# Fitting a minibinder to an NlpC/P60 domain

The binder covers a broad surface of an NlpC/P60 domain-containing protein from Streptomyces purpureus: exposed strand edges, the nonpolar side chains between them, and nearby loops. Two binder strands pair with the target's backbone, while a helix lies across the side chains. All structures and outcomes here are computational predictions, not measurements.

Target: MIQRAQYRVDRGVPYSQRAYYKDPQGRTYRTDCSGLVSMAWHLPTSATTWTLPNYSTQLASLDDLKPGDALNNINAHVVLFAGWTDSSHTVANIIEHARPT

Starting binder: MSDEKIDELYEKFSKLKIEKSKDKSTVVFKVPKKDLLYFMIFLSEKQKLLEKYESPEEVKEVAKDVIKKAFREAAENGEGIENIKLIRNKDDNQ

A model of the two together, with the target as the first chain:
Amino acid sequence: MIQRAQYRVDRGVPYSQRAYYKDPQGRTYRTDCSGLVSMAWHLPTSATTWTLPNYSTQLASLDDLKPGDALNNINAHVVLFAGWTDSSHTVANIIEHARPT
Amino acid sequence: MSDEKIDELYEKFSKLKIEKSKDKSTVVFKVPKKDLLYFMIFLSEKQKLLEKYESPEEVKEVAKDVIKKAFREAAENGEGIENIKLIRNKDDNQ
């Protein structure tokens, strides 16, 4: 999952809710926040923040997060969890695909 | 949470170091576990404003007040935090 997200990061894919970009296997995903998660998860389609729950199980605690999991705000935005910086779970690595400031 | 603490949180998140892709659209953040849900609120509100306004300059003018209000509501009654779900791909049955 994270290696797939890193592929998109390394390609410098521009943000757009109306554009698509191919993964290494030729499947296209939308180039927005939920498109990144859909691509990382190798979903059959570009899910939205509203539809990602249909492909998901829910975790009970932040400490349950593993690389490839996501933090989803259903009304707004989603980011990918890329792992903890250390085994004590004090600092999270987060990957976001969003409009630049 | 006091207004001073809310201001401090906003300023901390606004200054987080960022590893960016060349086009700056994909960003890696390093975020303390204790701040993670509030950081999601920060990113969520910023994204809503960027979708609503045509320019980053317009977003800058309103973002601080909008985001600080969201932090205050989260601190007072959990508003917004309840909508943040931690999710795993179903097909990741490891």

Each candidate mutates the current lead, initially the starting binder, and is compared with it. Mutations are always in the binder, and target residues are labelled as such.

## 1. How does V27I+K46R fare?

Result: The candidate ranks about the same, so the starting binder stays. In the first strand, I27 keeps valine's backbone hydrogen bond to target E96. On the helix, R46 still touches target T101 and adds a salt bridge to target E96, with no apparent benefit.

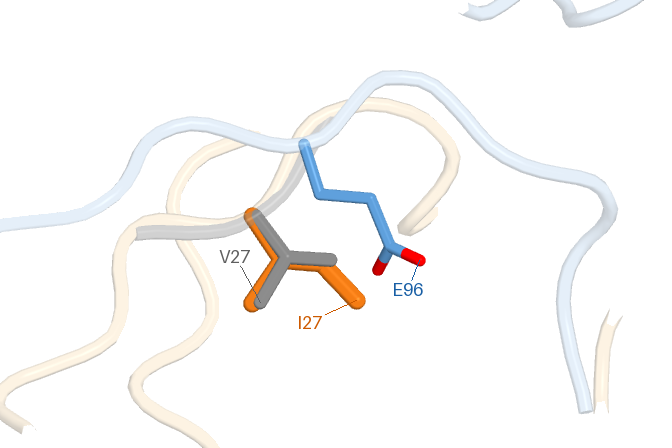
V27I beside target E96, with the old side chain gray, the new one orange and target residues blue. These views use one predicted model apiece and draw its polar contacts as dashes; only those that persist from model to model count as bonds in the text.

## 2. What comes of V28F+M40N+K48H+E51A?

Result: The modelled interaction holds steady, and the lead stays. F28 gains packing against target V9 and I95. N40 trades methionine's nonpolar contacts with target L71 and V79 for a backbone hydrogen bond to the former. H48 leaves target A76, and A51 loses a hydrogen bond to target Q17 but touches target R99. Gains and losses may cancel.

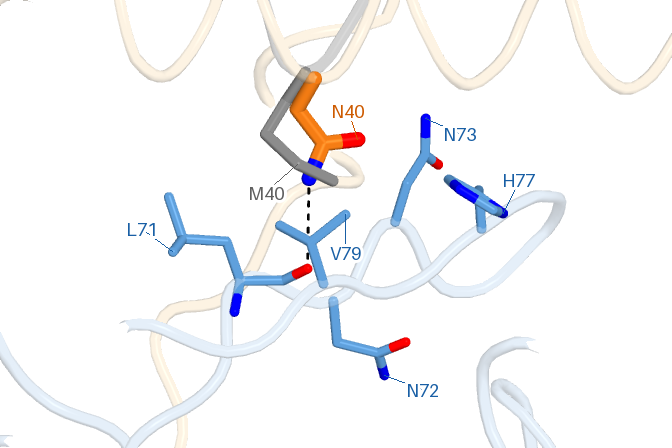
M40N with target L71, N73 and V79.

## 3. What does D23S+L36I+L43Y+I87Y do?

Result: The candidate ranks lower and is dropped. In the second strand, I87 nestles among target W41, L52 and A70, whereas tyrosine turns toward target P53 and Q58, perhaps because it is too bulky. I36 shifts from target L71, A92 and I94 to target L62 and W84, Y43 loosens contact with target E96, and S23 meets target G12. No single cause is isolated.

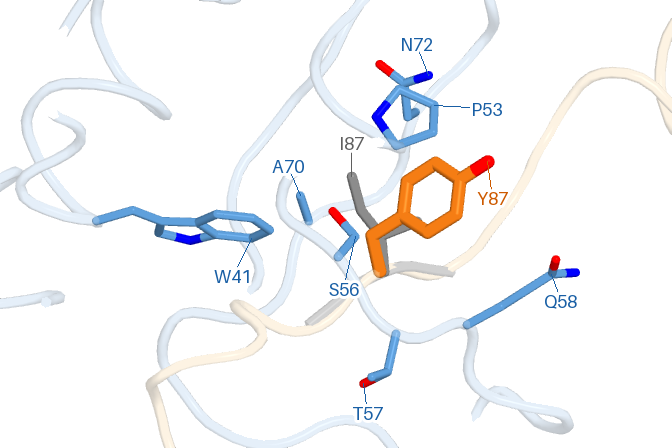
I87Y with target W41, P53, Q58 and A70.

## 4. How does V27N+Q47E compare?

Result: The modelled interaction gets stronger, making this the current lead. N27 keeps the strand pairing and adds a side-chain hydrogen bond to target E96. On the helix, E47 gives up glutamine's hydrogen bond to target Y15 for a salt bridge and a backbone hydrogen bond with target R99. Both plausibly suit this charged patch, though their shares are unknown.

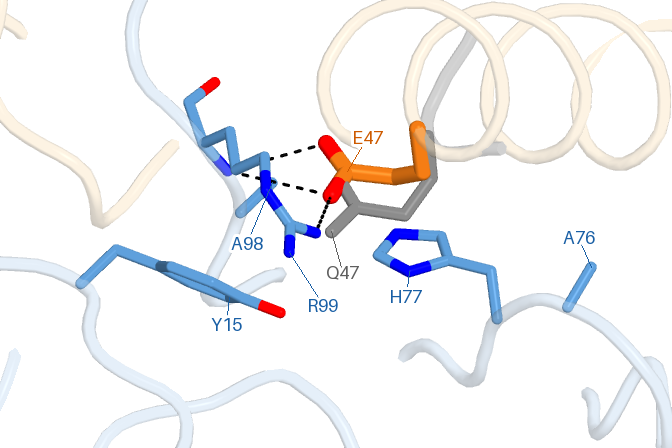
Q47E with target Y15, H77 and R99.

## 5. What happens with T26Y+V28W+K48L+K85T?

Result: The ranking hardly moves, and the lead stands. Y26 reaches beyond threonine's contacts to target R8 and V13, hydrogen bonding to target H97 and the V13 backbone. W28 settles against target V9 and I95, while L48 and T85 keep the lysines' contacts. The contacts do not explain why the extra packing brings nothing.

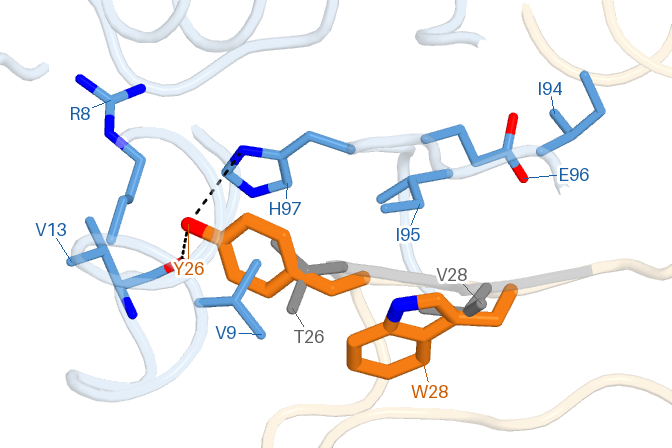
T26Y and V28W with target R8, V9, I95 and H97.

## 6. Where does E47R+K48F rank?

Result: It ranks lower and is set aside. R47 loses both of glutamate's bonds to target R99 and instead hydrogen bonds to the backbone of target A76. F48 touches that alanine, as lysine does. Losing the charge pair may contribute, but so may the neighbouring ring.

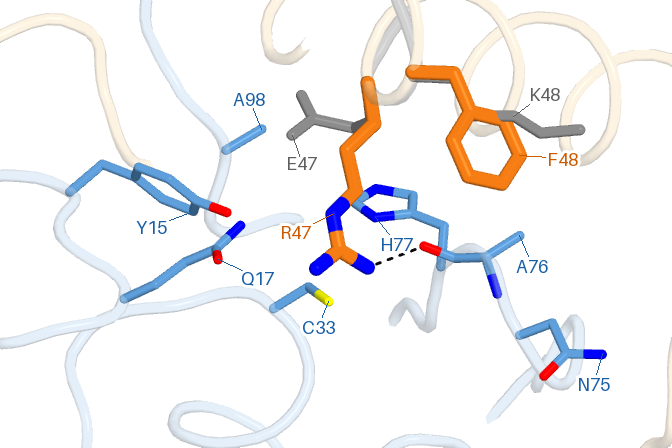
E47R and K48F with target A76 and H77.

## 7. How does F29I+E47P+K85R+K90A turn out?

Result: The set is predicted to be harmful, so the lead remains. P47 has no lasting target contact, and proline tends to disrupt helices. I29 keeps its backbone bond but loses the ring's packing on target I94 and E96. A90 loses packing on target Y55 and a hydrogen bond to the target N54 backbone, while R85 behaves like lysine. Several losses could add up.

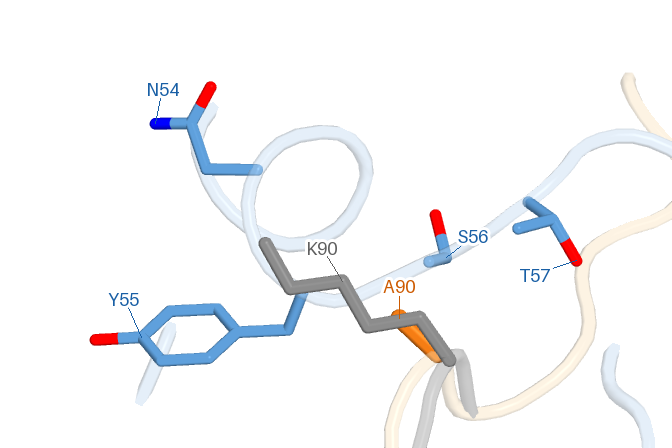
K90A with target N54, Y55 and S56.

## 8. What follows from P32Y+L36R+E47I+D92E?

Result: The modelled interaction gets much weaker, and the candidate is discarded. The binder shifts, with Y32 now pairing with target A92 and binder S25 losing contacts with target P14, Y15 and A98. Neither R36 nor I47 holds a target contact, and E92 remains near the like-charged target D69. Arginine probably fits poorly in the nonpolar site that L36 fills, though it is not tested alone.

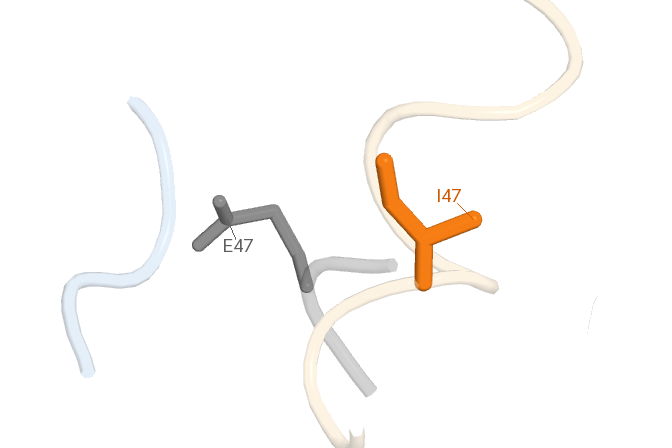
E47I, with the old binder overlaid on the new pose and no target residue close enough to draw.

## 9. What is the effect of M40I+K48L+N83H+L86T?

Result: These mutations are predicted to be harmless, and the lead is unchanged. I40 preserves methionine's packing on target L71 and V79, L48 still meets target A76, and H83 adds a backbone bond to target I74. T86 exchanges target S61 and L62 for target L65 but stays paired with target L59, which may matter more.

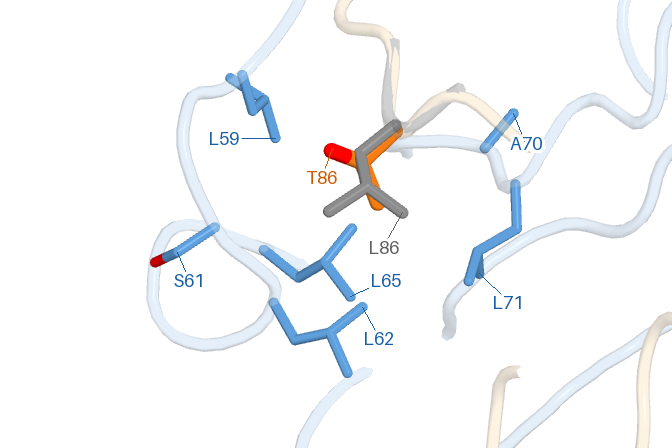
L86T with target L59, L62, L65 and L71.

## 10. How does V28A+F29Y perform?

Result: It ranks level with the lead, which stays. Position 28 only grazes the target as either valine or alanine. Y29 retains phenylalanine's packing on target I94 and E96, and its hydroxyl adds a hydrogen bond to the latter without an evident gain.

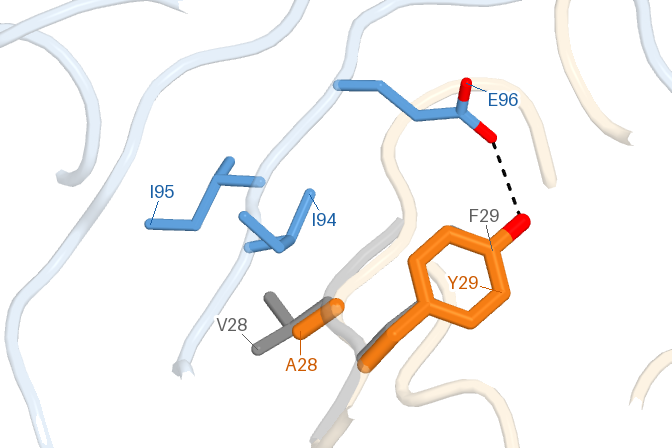
F29Y and V28A with target I94, I95 and E96.

## 11. What does K48H+L86Y bring?

Result: The modelled interaction is essentially unchanged, as is the lead. H48 again lets go of target A76, suggesting that contact is dispensable. Y86 keeps all of leucine's contacts and adds target A60, so this site seems to have room for a ring.

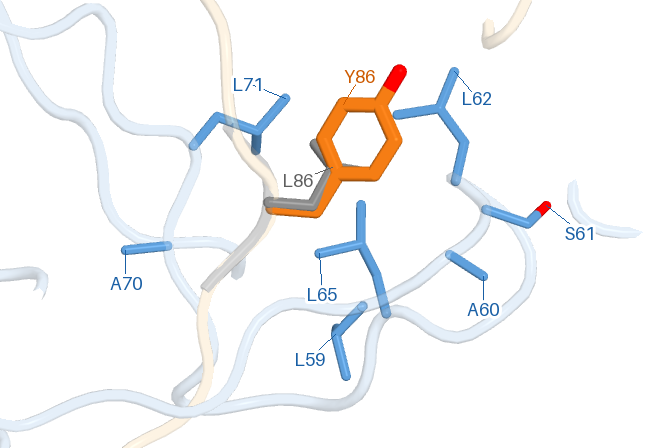
L86Y with target L59, A60, L62 and L71.

## 12. What happens with S25A+L36A?

Result: The pair is predicted to be harmless but is not adopted. A25 loses serine's hydrogen bond to target Y15 while keeping the backbone bond to target A98. A36 withdraws from target L71, A92 and I94 and touches target L62. This site apparently accepts a smaller nonpolar residue.

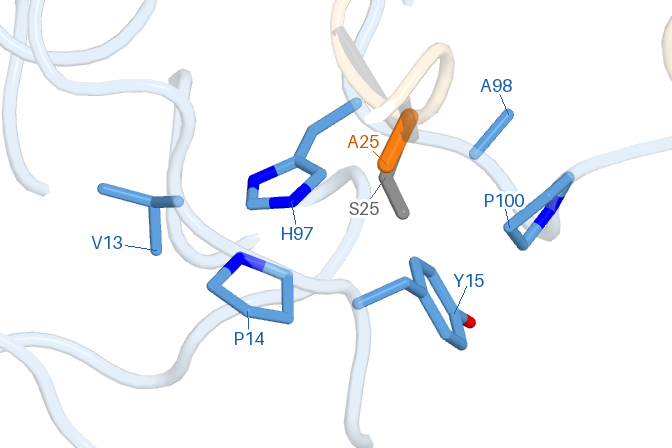
S25A with target P14, Y15 and A98.

## 13. Where does D23E+P56R+K85R+L86F land?

Result: It ranks alongside the lead without replacing it. R56 keeps proline's contact with target T101 and adds a hydrogen bond to the target P100 backbone. E23, like the aspartate, contributes almost no contact. R85 and F86 reproduce the old contacts, including backbone bonds to target N72 and L59.

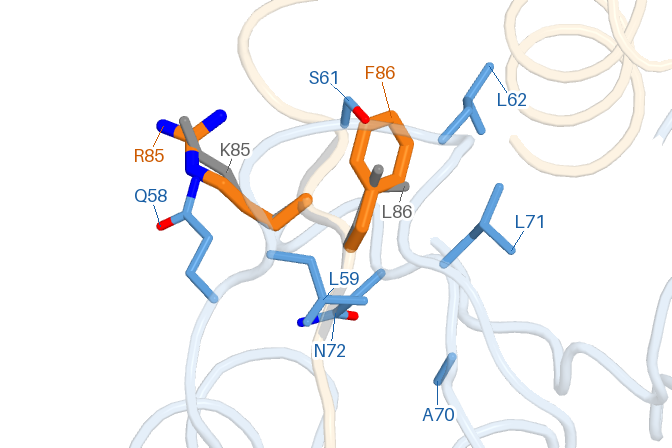
L86F and K85R with target Q58, L59, L71 and N72.

## 14. How does L86N+I87S fare?

Result: The modelled interaction stays about as strong, and the lead is kept. N86 packs only against target L59, and S87 sheds all of isoleucine's packing, including that on target W41 and L52. Both backbone bonds, to target L59 and A70, survive, suggesting that this strand relies mainly on its main chain.

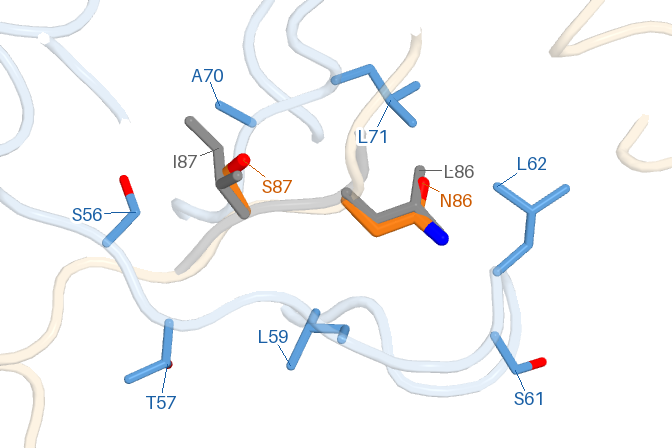
L86N and I87S with target L59, A70 and L71.

## 15. What comes of E47R+N89V+K90N+D92R?

Result: The ranking is about the same, so nothing carries forward. R47 again abandons target R99. V89 loses a hydrogen bond to target W41, R92 leaves target M1 and D69, and N90 swaps a bond to target N54 for bonds to target T57. These may compensate, or E47R may not be the main problem in candidate 6.

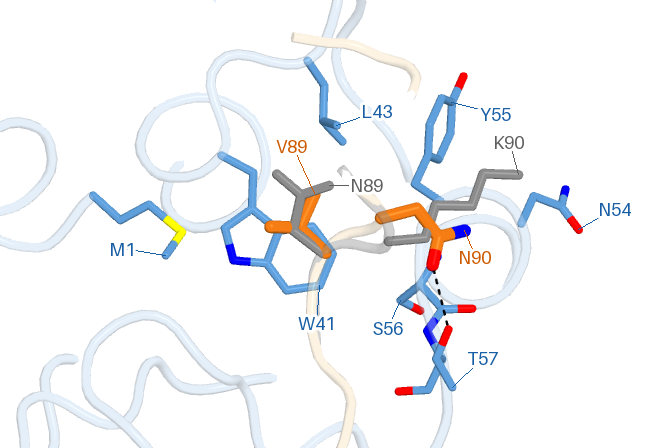
K90N and N89V with target W41, N54 and T57.

## 16. What does E47Q+K48L change?

Result: The pair is predicted to be harmless, and the lead holds. Q47 lacks the salt bridge but keeps the hydrogen bond to the target R99 backbone, and L48 still touches target A76. The charge at 47 therefore looks optional, hinting that N27 contributes to the gain in candidate 4.

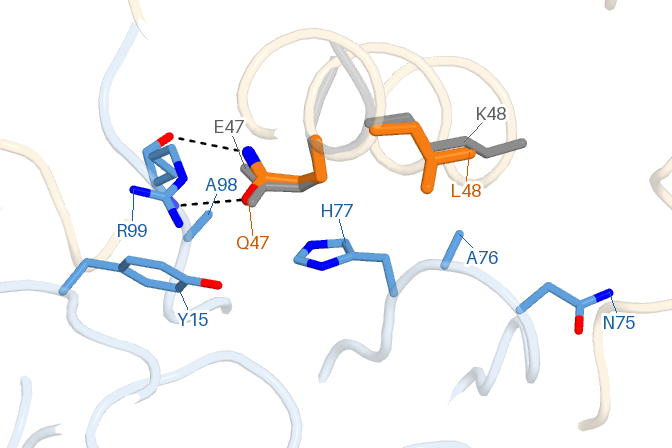
E47Q and K48L with target A76, H77 and R99.

## 17. How does T26L+V28T+F29Y+D92S compare?

Result: The candidate ranks higher and becomes the current lead. L26 extends threonine's packing on target V9 and H97 to target R8, G12 and V13. T28 rests on target I95, Y29 hydrogen bonds to target E96, and S92 removes a negative charge near target D69. Binder K17, K20 and S21 also gain contacts. Better packing and less repulsion are plausible causes, but neither is isolated.

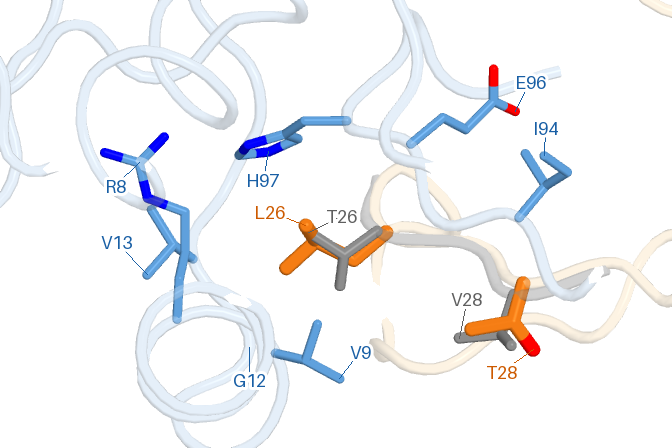
T26L and V28T with target R8, V9, V13 and H97.

## What does this target want from a binder?

The best design is candidate 17, which carries T26L+V27N+V28T+F29Y+Q47E+D92S. It ranks far above the start, and its interface is predicted with confidence.

Final binder: MSDEKIDELYEKFSKLKIEKSKDKSLNTYKVPKKDLLYFMIFLSEKEKLLEKYESPEEVKEVAKDVIKKAFREAAENGEGIENIKLIRNKDSNQ

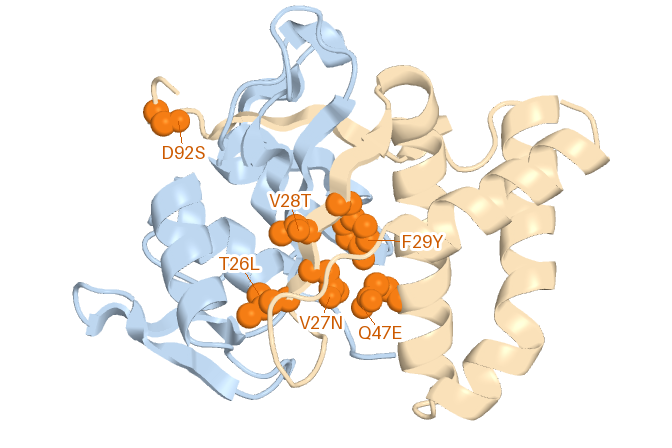
The final complex, with the target pale blue, the binder pale orange and mutated side chains as orange spheres.

The predictions favor preserving both paired strands: binder 27, 29 and 31 against target E96, I94 and A92, and binder 85 to 88 against target N72, L59, A70 and T57. On the first, they favor leucine at 26 near target V9 and V13, with hydrogen-bonding asparagine at 27 and tyrosine at 29 facing target E96. Position 86 accepts varied side chains, and 87 tolerates serine.

On the helix, they favor a nonpolar residue at 36 and glutamate or glutamine at 47 to reach target R99. The best design also keeps salt bridges from binder K33 and R88 to target D63 and D69, neither of them tested, and has a neutral residue at 92.

The main mutations to treat cautiously are arginine at 36, proline or isoleucine at 47, and tyrosine at 87. Each appears only in a lower-ranking combination, so its individual cost is uncertain.